# Changing a minibinder against an NAD-dependent epimerase/dehydratase domain-containing protein from rosids

Target sequence: MAEDAAWKFSKEKGVDMVAINPGMVIGPLLQPTLNTRAAAVLSLIKGVQTFPNATFGSVNVKDVANAHIQAFEIPSASGRYCLVERVAHYAEVVKFLHQLYPSFQLPKKCADDKPYVPTYQVSKEKARSLGIEFNPLDLSLKETVESLKEKGFVGF

Starting binder sequence: MKLEDLKKGESVDILLKDLPKGVKIFVNSDDDNVFILMYRDKDEILIFKATFEDDKFKIERIN

Predicted starting complex, target first:
């Protein structure tokens, strides 16, 4: 992988390197075009019948930006920073969207009959050394939906 | 040309050994050989996109 080569390079050449490894980035759209992650949220609110049996680690785009700034401002910041606020199942995403937007036509069942893929914990301690307090998933979903409305990707 | 002299969208090639002190390099795990460089000029943080080949960064100012 390019990252592994970069770390070997950093060690050999003595350059000041940091890796910021975000999960699925959601929140306000920073560009006028639709990205893959915002499209995933959009698909759930457009009247689809099912949600995927899958999990993802999510993070707010504002937290990713802040992490870059903080890693730059803290001279001792080094190594790899995993930026995941939580690992969520799409069932949880739909639950939050229903709570936030009761009138939305949201999928009521999973796409398959299998047990839900389990979530797991991701340590936040290294990210917190940058002074990061993660925006929670429900807020980040709200910001995503409001940004989709503002940018004209939804008619309602 | 110095990094601080680049305007948005302008590029320069800089040998690794000539990179100014204080540049911090951010690795993009999703993209081959793409880096973000950040560098302070006075009160401003300059942000660059870069690729690396043959001990040289090809650097583009993005802000």
């Amino acid at each position: 992988m390019a990252e592994d080569a970069a770390w070997k390079f950093s060690k050999e050449k003595g350059v000041d390197m940091v890796a910021i490894n975000p999960g699925m980035v959601i929140g306000p759209l920073l560009q006028p075009t639709l990205n893959t992650r915002a499209a995933a949220v959009l698909s759930l609110i457009k009247g689809v019948q099912t949600f995927p049996n899958a999990t993802f680690g999510s993070v707010n785009v504002k937290d990713v930006a802040n992490a870059h700034i903080q890693a730059f401002e803290i001279p001792s910041a080094s190594g790899r920073y995993c930026l995941v606020e939580r690992v969520a199942h799409y069932a949880e995403v739909v639950k939050f969207l229903h709570q936030l937007y009761p009138s939305f036509q949201l999928p009521k069942k999973c796409a398959d009959d299998k047990p839900y893929v389990p979530t797991y914990q991701v340590s936040k301690e290294k990210a917190r050394s940058l002074g990061i307090e993660f925006n929670p998933l429900d807020l980040s979903l709200k910001e995503t939906v409001e940004s989709l409305k503002e940018k004209g990707f939804v008619g309602f | 040309m110095k990094l601080e002299d680049l305007k948005k969208g302008e590029s320069v090639d800089i040998l690794l050994k000539d990179l100014p002190k204080g540049v911090k390099i951010f690795v993009n795990s999703d993209d081959d050989n793409v880096f973000i460089l950040m560098y302070r000029d006075k009160d401003e943080i300059l942000i660059f996109k870069a690729t690396f080949e043959d001990d040289k960064f090809k650097i583009e100012r993005i802000n």

Every structure and outcome here is a computational prediction, and none has been confirmed by experiment.

## Step 1: K24A and N33K

Assess whether K24A with N33K damages predicted binding to the target.

Result: It does, severely, and the starting binder remains the working design.

Binder Lys24, on strand 2, forms a salt bridge with target Asp16 and hydrogen-bonds to the target backbone at Ala71, Ile74 and Ala77. Alanine's side chain can do neither, and the variant cannot be placed reliably. Binder Asn33 only grazes target Ala2, so K24A is the likelier cause.

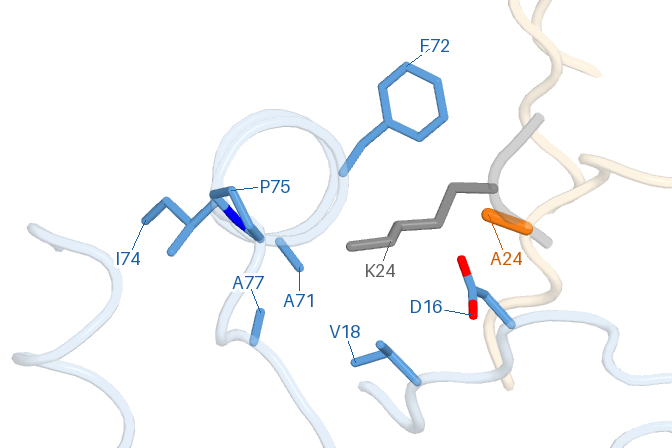
K24A near target Asp16, Ala71, Ile74 and Ala77, with the old side chain gray, the new one orange and target residues blue. Dashes in these pictures mark polar contacts in a single prediction; a bond that most other predictions lack is treated as absent in the text.

## Step 2: D5Y, R40K and F52L

A colleague expects the D5Y, R40K and F52L variant to bind more poorly than the working design. Do the predictions agree?

Result: No, predicted binding is comparable. The changes are not kept.

Binder Lys40 still rests on target Phe72 but lacks arginine's salt bridge to Glu73. Binder Leu52 only brushes target Phe9, where phenylalanine packed, and position 5 makes no lasting contact either way. Both diminished contacts seem dispensable here.

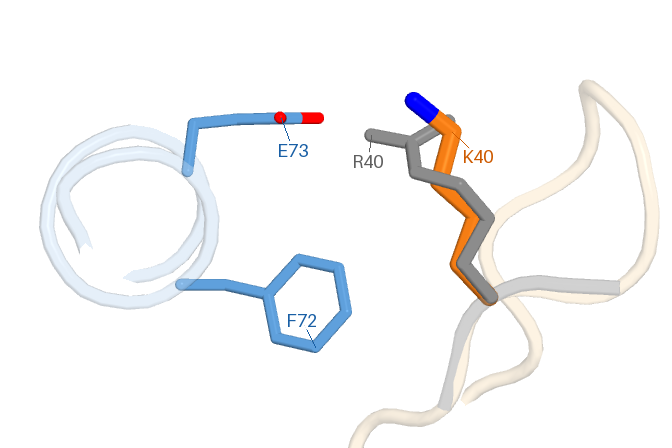
R40K beside target Phe72 and Glu73.

## Step 3: S29N and D30P

Do S29N and D30P make the binder–target association less stable?

Result: No, the modelled association becomes more stable. Both changes enter the working design.

Binder Pro30 lies against target Glu3, whereas aspartate only skimmed Arg37. Position 29 remains marginal. Binder Val27 and Asn28 gain hydrogen bonds to the backbone of target Ile20, and binder Lys24 shifts its packing from target Val18 to Ala71. Proline may stiffen the loop in a shape that extends strand pairing, though neither change is tested alone.

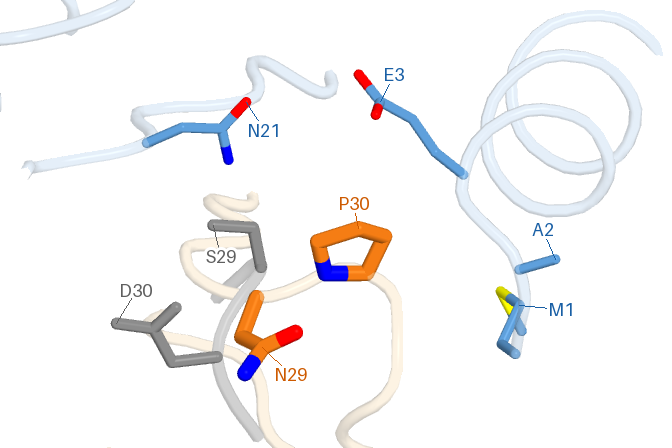
D30P and S29N near target Glu3 and Asn21, with the old binder laid onto the new pose.

## Step 4: G22N, F26M and F52D

Which direction does binding move with G22N, F26M and F52D?

Result: Sharply downward in the prediction, so the working design stands.

Binder Phe26 nestles among target Val18, Ile20, His68, Ala71 and Phe72, and methionine loses Val18. Binder Asp52 gives up target Phe9, a poor partner for a charge. Position 22 loses a faint touch on target Phe72, and binder Lys24 its hydrogen bond to target Ile74. Reduced hydrophobic packing is a plausible cause.

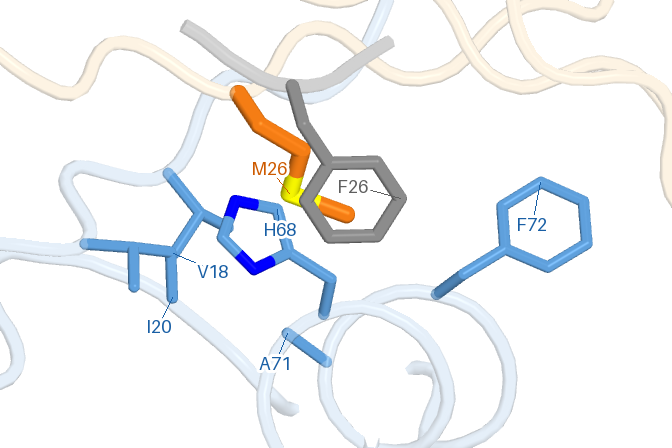
F26M among target Val18, Ile20, His68, Ala71 and Phe72.

## Step 5: K24A, I25L and I45L

Is the combination of K24A, I25L and I45L harmful or helpful?

Result: Very harmful, the prediction suggests, and it is dropped.

No dependable complex emerges. In the working design, binder Ile25 contacts target Val15 and Met17, and binder Ile45 contacts target Phe72. Leucine preserves their hydrophobic character, so suspicion again falls on losing the polar bonds of binder Lys24.

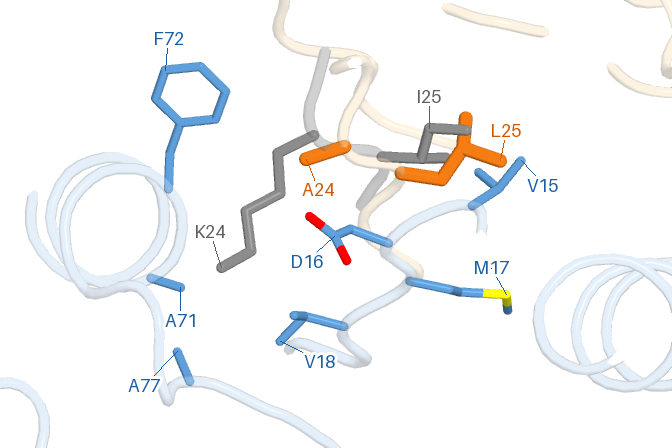
K24A and I25L near target Val15, Asp16, Met17 and Phe72.

## Step 6: N28P and M38A

Assess whether N28P with M38A damages binding.

Result: It does; predicted binding suffers greatly. Neither change is kept.

Binder Asn28 hydrogen-bonds with target Ile20, Asn21 and His68, while binder Met38 covers target His68, Ile69 and Phe72. Proline cannot donate hydrogen bonds and alanine has little reach. Either loss could explain why the variant finds no convincing position.

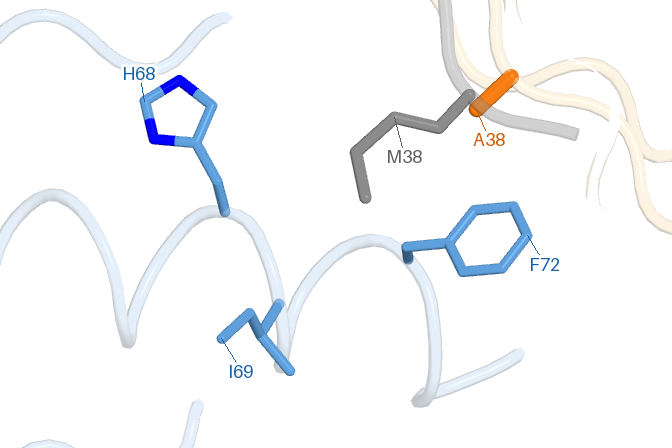
M38A beside target His68, Ile69 and Phe72.

## Step 7: V23I, D31A and I45E

Is it true, as my colleague thinks, that V23I, D31A and I45E weaken binding?

Result: Yes, computed binding is far poorer, and the working design is unchanged.

The variant's placement is uncertain. Beforehand, binder Val23 hardly meets target Asp16, and binder Asp31 has no steady partner. Binder Ile45, however, sits on target Phe72. A glutamate there would probably be unwelcome beside that ring and the target's acidic Glu73.

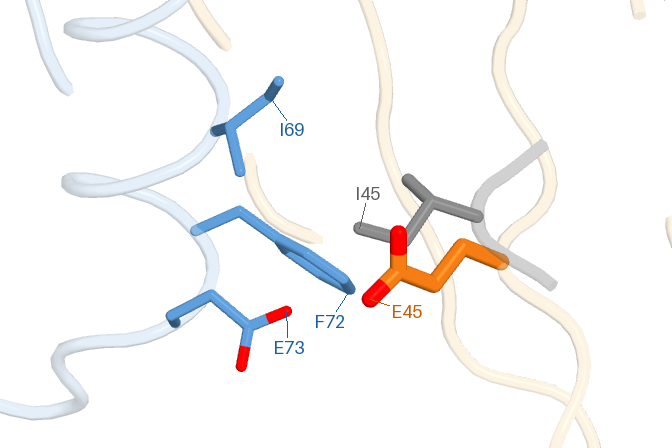
I45E near target Ile69, Phe72 and Glu73.

## Step 8: D31E and I45K

Do D31E and I45K make the association less stable?

Result: Yes, it is predicted to be less stable. Both are discarded.

Binder Lys45 keeps contact with target Phe72 and adds a salt bridge to Glu73, while position 31 stays unengaged. The contacts alone do not explain the decline. Perhaps partly burying a charge costs more than the bridge returns.

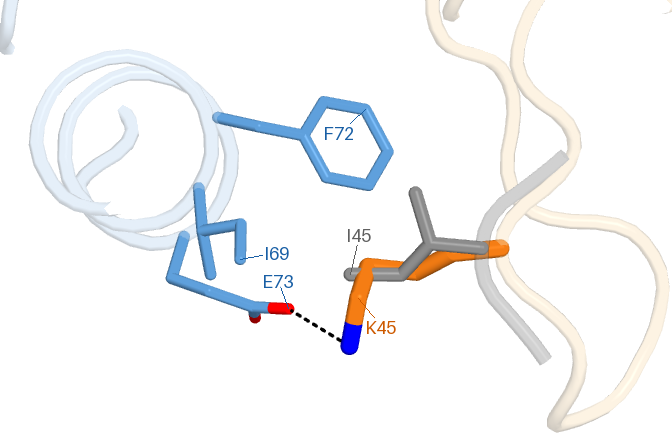
I45K near target Ile69, Phe72 and Glu73.

## Step 9: V23H, K24I and R40Y

Which way does binding move with V23H, K24I and R40Y?

Result: Steeply downward, as modelled. The working design stays.

The binder no longer has a well-defined position. Isoleucine at 24 cannot reproduce lysine's polar bonds, and tyrosine at 40 cannot form a salt bridge with target Glu73. That bridge seemed expendable in step 2, and binder Val23 is peripheral, which points toward K24I.

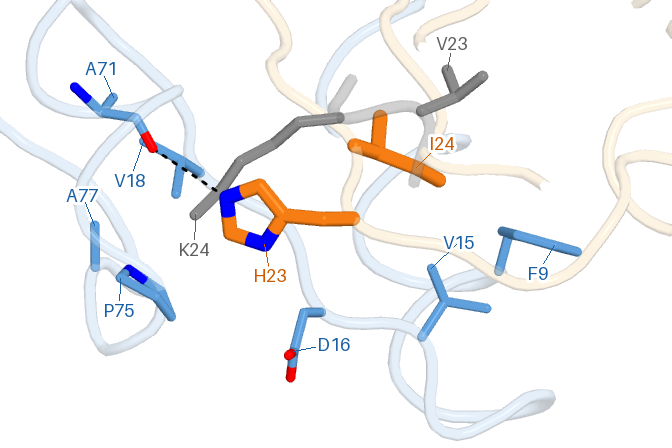
K24I and V23H near target Val15, Asp16, Ala71 and Ala77.

## Step 10: N28D and R40K

Are N28D and R40K together harmful or helpful?

Result: Apparently very harmful to predicted binding, so neither is adopted.

Binder Asp28 loses asparagine's hydrogen bonds with target Ile20, Asn21 and His68, and neighbouring binder Val27 loses its backbone bond to target Ile20. R40K again removes the bridge to target Glu73, a loss tolerated in step 2. N28D probably matters more: aspartate resembles asparagine in shape but lacks its side-chain hydrogen-bond donor.

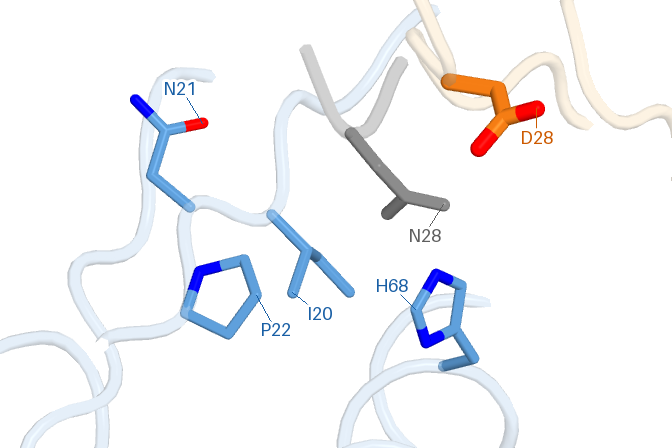
N28D beside target Ile20, Asn21, Pro22 and His68.

## Step 11: N29M, D32E and F35E

Assess whether N29M, D32E and F35E damage binding.

Result: They do; modelled binding suffers badly, and they are set aside.

Binder Met29 gains a backbone bond with target Ile20 and packs against Asn21, but binder Asn28 loses its bonds to both. Binder Glu32 merely skims the target's N-terminus. F35E exchanges packing on target Met17 for a glancing contact with His68. The rearranged loop bonds, the lost ring or both may be responsible.

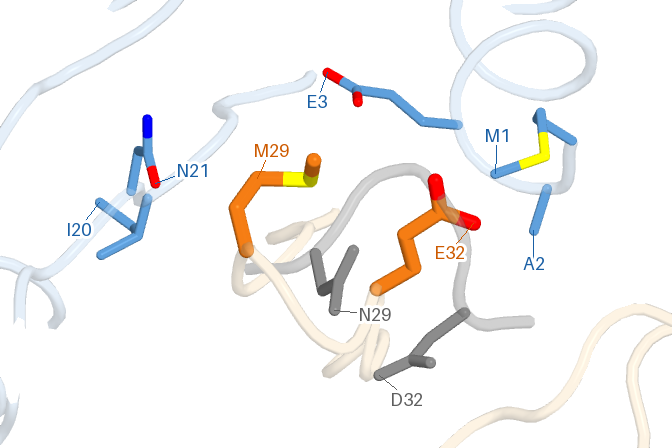
N29M and D32E with target Met1, Ala2, Glu3, Ile20 and Asn21.

## Step 12: V27W and M38I

My colleague suspects that the V27W and M38I variant binds more poorly than the working design. What is your opinion?

Result: The prediction supports your colleague, and the changes are not kept.

Binder Trp27 retains the backbone bonds with target Val18 and Ile20 and adds packing on Glu3, Ala6 and Trp7. Binder Ile38 loses methionine's contact with target Ile69. That loss may outweigh the gain, or the rigid tryptophan may fit awkwardly.

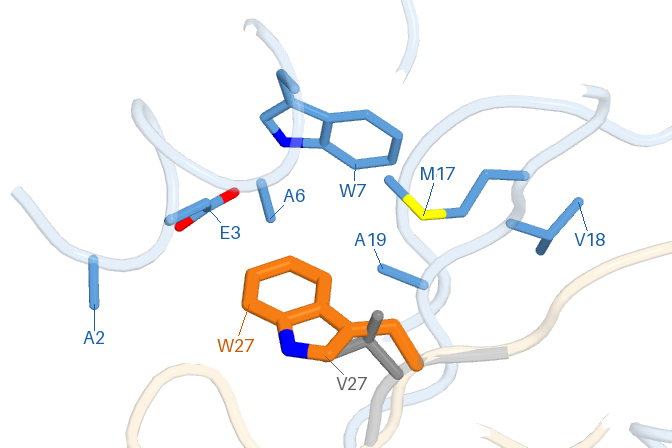
V27W near target Glu3, Ala6, Trp7 and Val18.

## Step 13: N28A and P30D

Do N28A and P30D destabilize the association?

Result: Yes, the computed association is less stable. The working design stands.

Neither new residue holds a steady contact. The hydrogen bonds of binder Asn28 disappear, as do binder Pro30's packing on target Glu3 and binder Val27's bond to target Ile20. This appears to undo the extended pairing gained in step 3.

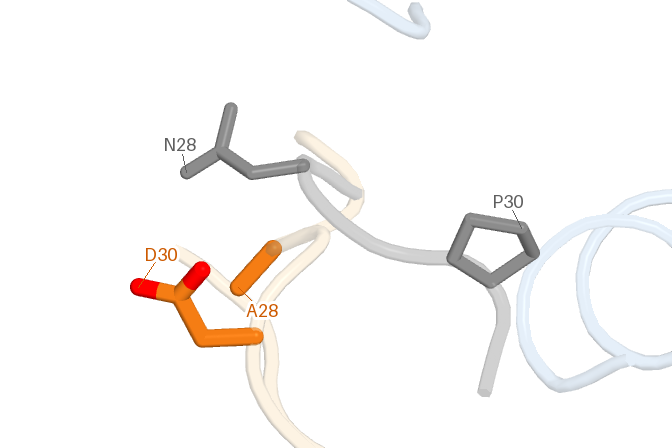
N28A and P30D, with the old binder laid onto the new pose and no target residue near enough to draw.

## Step 14: K24W and P30Y

In which direction do K24W and P30Y move binding?

Result: Far downward, by prediction. Both are dropped.

No trustworthy arrangement is found. Tryptophan is bulky and lacks the charge that binder Lys24 offers target Asp16 and the nearby backbone. Tyrosine replaces the binder proline resting on target Glu3. Earlier steps make K24W the stronger suspect, though both may contribute.

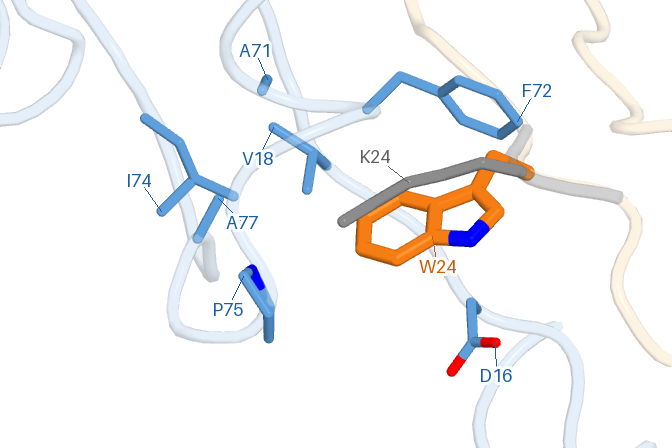
K24W near target Asp16, Ala71, Phe72, Ile74 and Ala77.

## Step 15: L16A and K24R

Is L16A with K24R harmful or helpful?

Result: Helpful, according to the prediction. Both join the working design.

Binder Arg24 keeps the salt bridge to target Asp16 and the backbone bonds to Ala71, Ile74 and Ala77, and adds one to Pro75. Its broad guanidinium group plausibly suits this cluster of acceptors. Binder Ala16 only brushes target Lys13 and Val15, where leucine packed, while binder Phe57 gains contact with target Phe9.

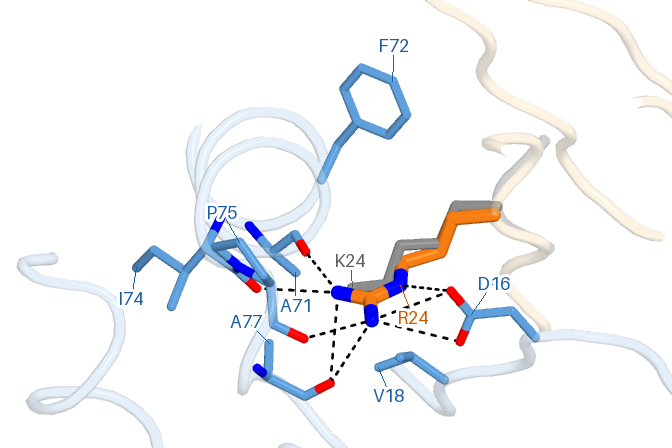
K24R with target Asp16, Ala71, Ile74, Pro75 and Ala77.

## Step 16: V23K and M38G

Assess whether V23K with M38G damages binding.

Result: It does; expected binding falls drastically, and neither is retained.

The complex cannot be modelled with confidence. Glycine removes the binder side chain covering target His68, Ile69 and Phe72 and may loosen strand 3. Since binder Val23 scarcely reaches target Asp16, M38G is the likelier cause, consistent with step 6.

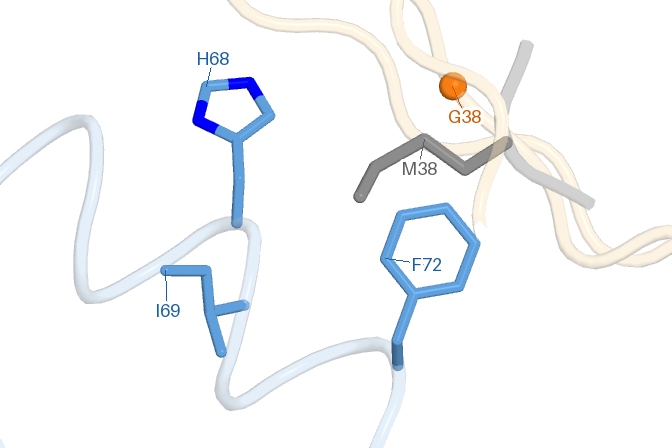
M38G beside target His68, Ile69 and Phe72.

## Step 17: R24K and F52R

Does the R24K and F52R variant bind more poorly, as my colleague believes?

Result: Yes, its predicted binding is weaker. The working design stays.

Binder Lys24 loses the bond to target Pro75, in keeping with a preference for arginine. However, binder Arg52 also gives up phenylalanine's packing on target Phe9 and Lys13, and binder Asp55 loses a salt bridge to target Lys13. New packing by binder Ala16, Leu19 and Phe35 apparently does not compensate. Either change could contribute.

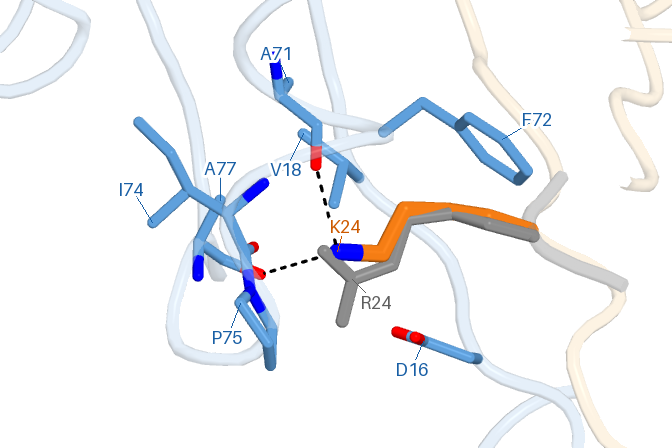
R24K with target Asp16, Ala71, Ile74, Pro75 and Ala77.

## Step 18: I25A, V27M and F52L

Do I25A, V27M and F52L make the association less stable?

Result: No, it is predicted to become more stable. All three are carried forward.

Binder Met27 keeps valine's contacts and also reaches target Glu3, Ala6 and Trp7. Binder Ala25 retains its backbone pairing but releases target Val15, which binder Leu19 now contacts. Binder Leu52 still meets target Phe9, and binder Ala16 settles against target Phe9 and Lys13. Flexible methionine may fit this helix more comfortably than step 12's tryptophan, although neither is tested alone.

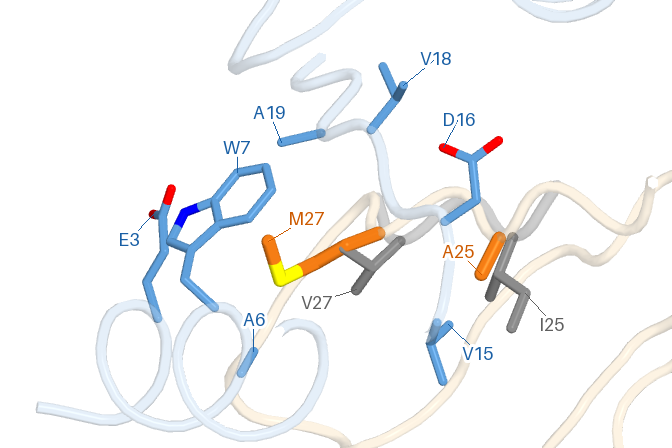
V27M and I25A near target Glu3, Ala6, Trp7 and Val15.

## The final design

The best design combines L16A, K24R, I25A, V27M, S29N, D30P and F52L. It is predicted to bind far better than the starting binder, with a confidently modelled interface.

Final sequence: MKLEDLKKGESVDILAKDLPKGVRAFMNNPDDNVFILMYRDKDEILIFKATLEDDKFKIERIN

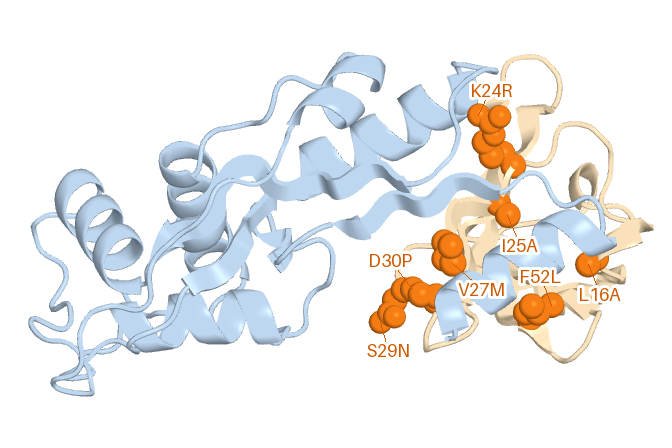
The final complex, with the target pale blue, the binder pale orange and side chains that differ from the start as orange spheres.

## What this target wants from a binder

The predictions favor a binder strand whose positions 25 and 27 pair with the target backbone at Asp16, Val18 and Ile20. Side-chain preferences are inferred from grouped changes. Position 24 wants a positive hydrogen-bond donor, preferably arginine, for target Asp16 and the backbone of Ala71, Ile74, Pro75 and Ala77. Alanine suffices at 25 alongside methionine at 27, and binder Asn28 with Pro30 appears to secure the end of the pairing.

Around this strand, the predictions favor hydrophobic cover: binder Phe26, Met38 and Ile45 against the target helix bearing His68 and Phe72, binder Phe35 on target Met17, and leucine or phenylalanine at 52 on target Phe9. They disfavor uncharged residues at 24, replacing binder Asn28, shortening binder Met38, and placing charges at 35, 45 or 52, even where a new salt bridge forms.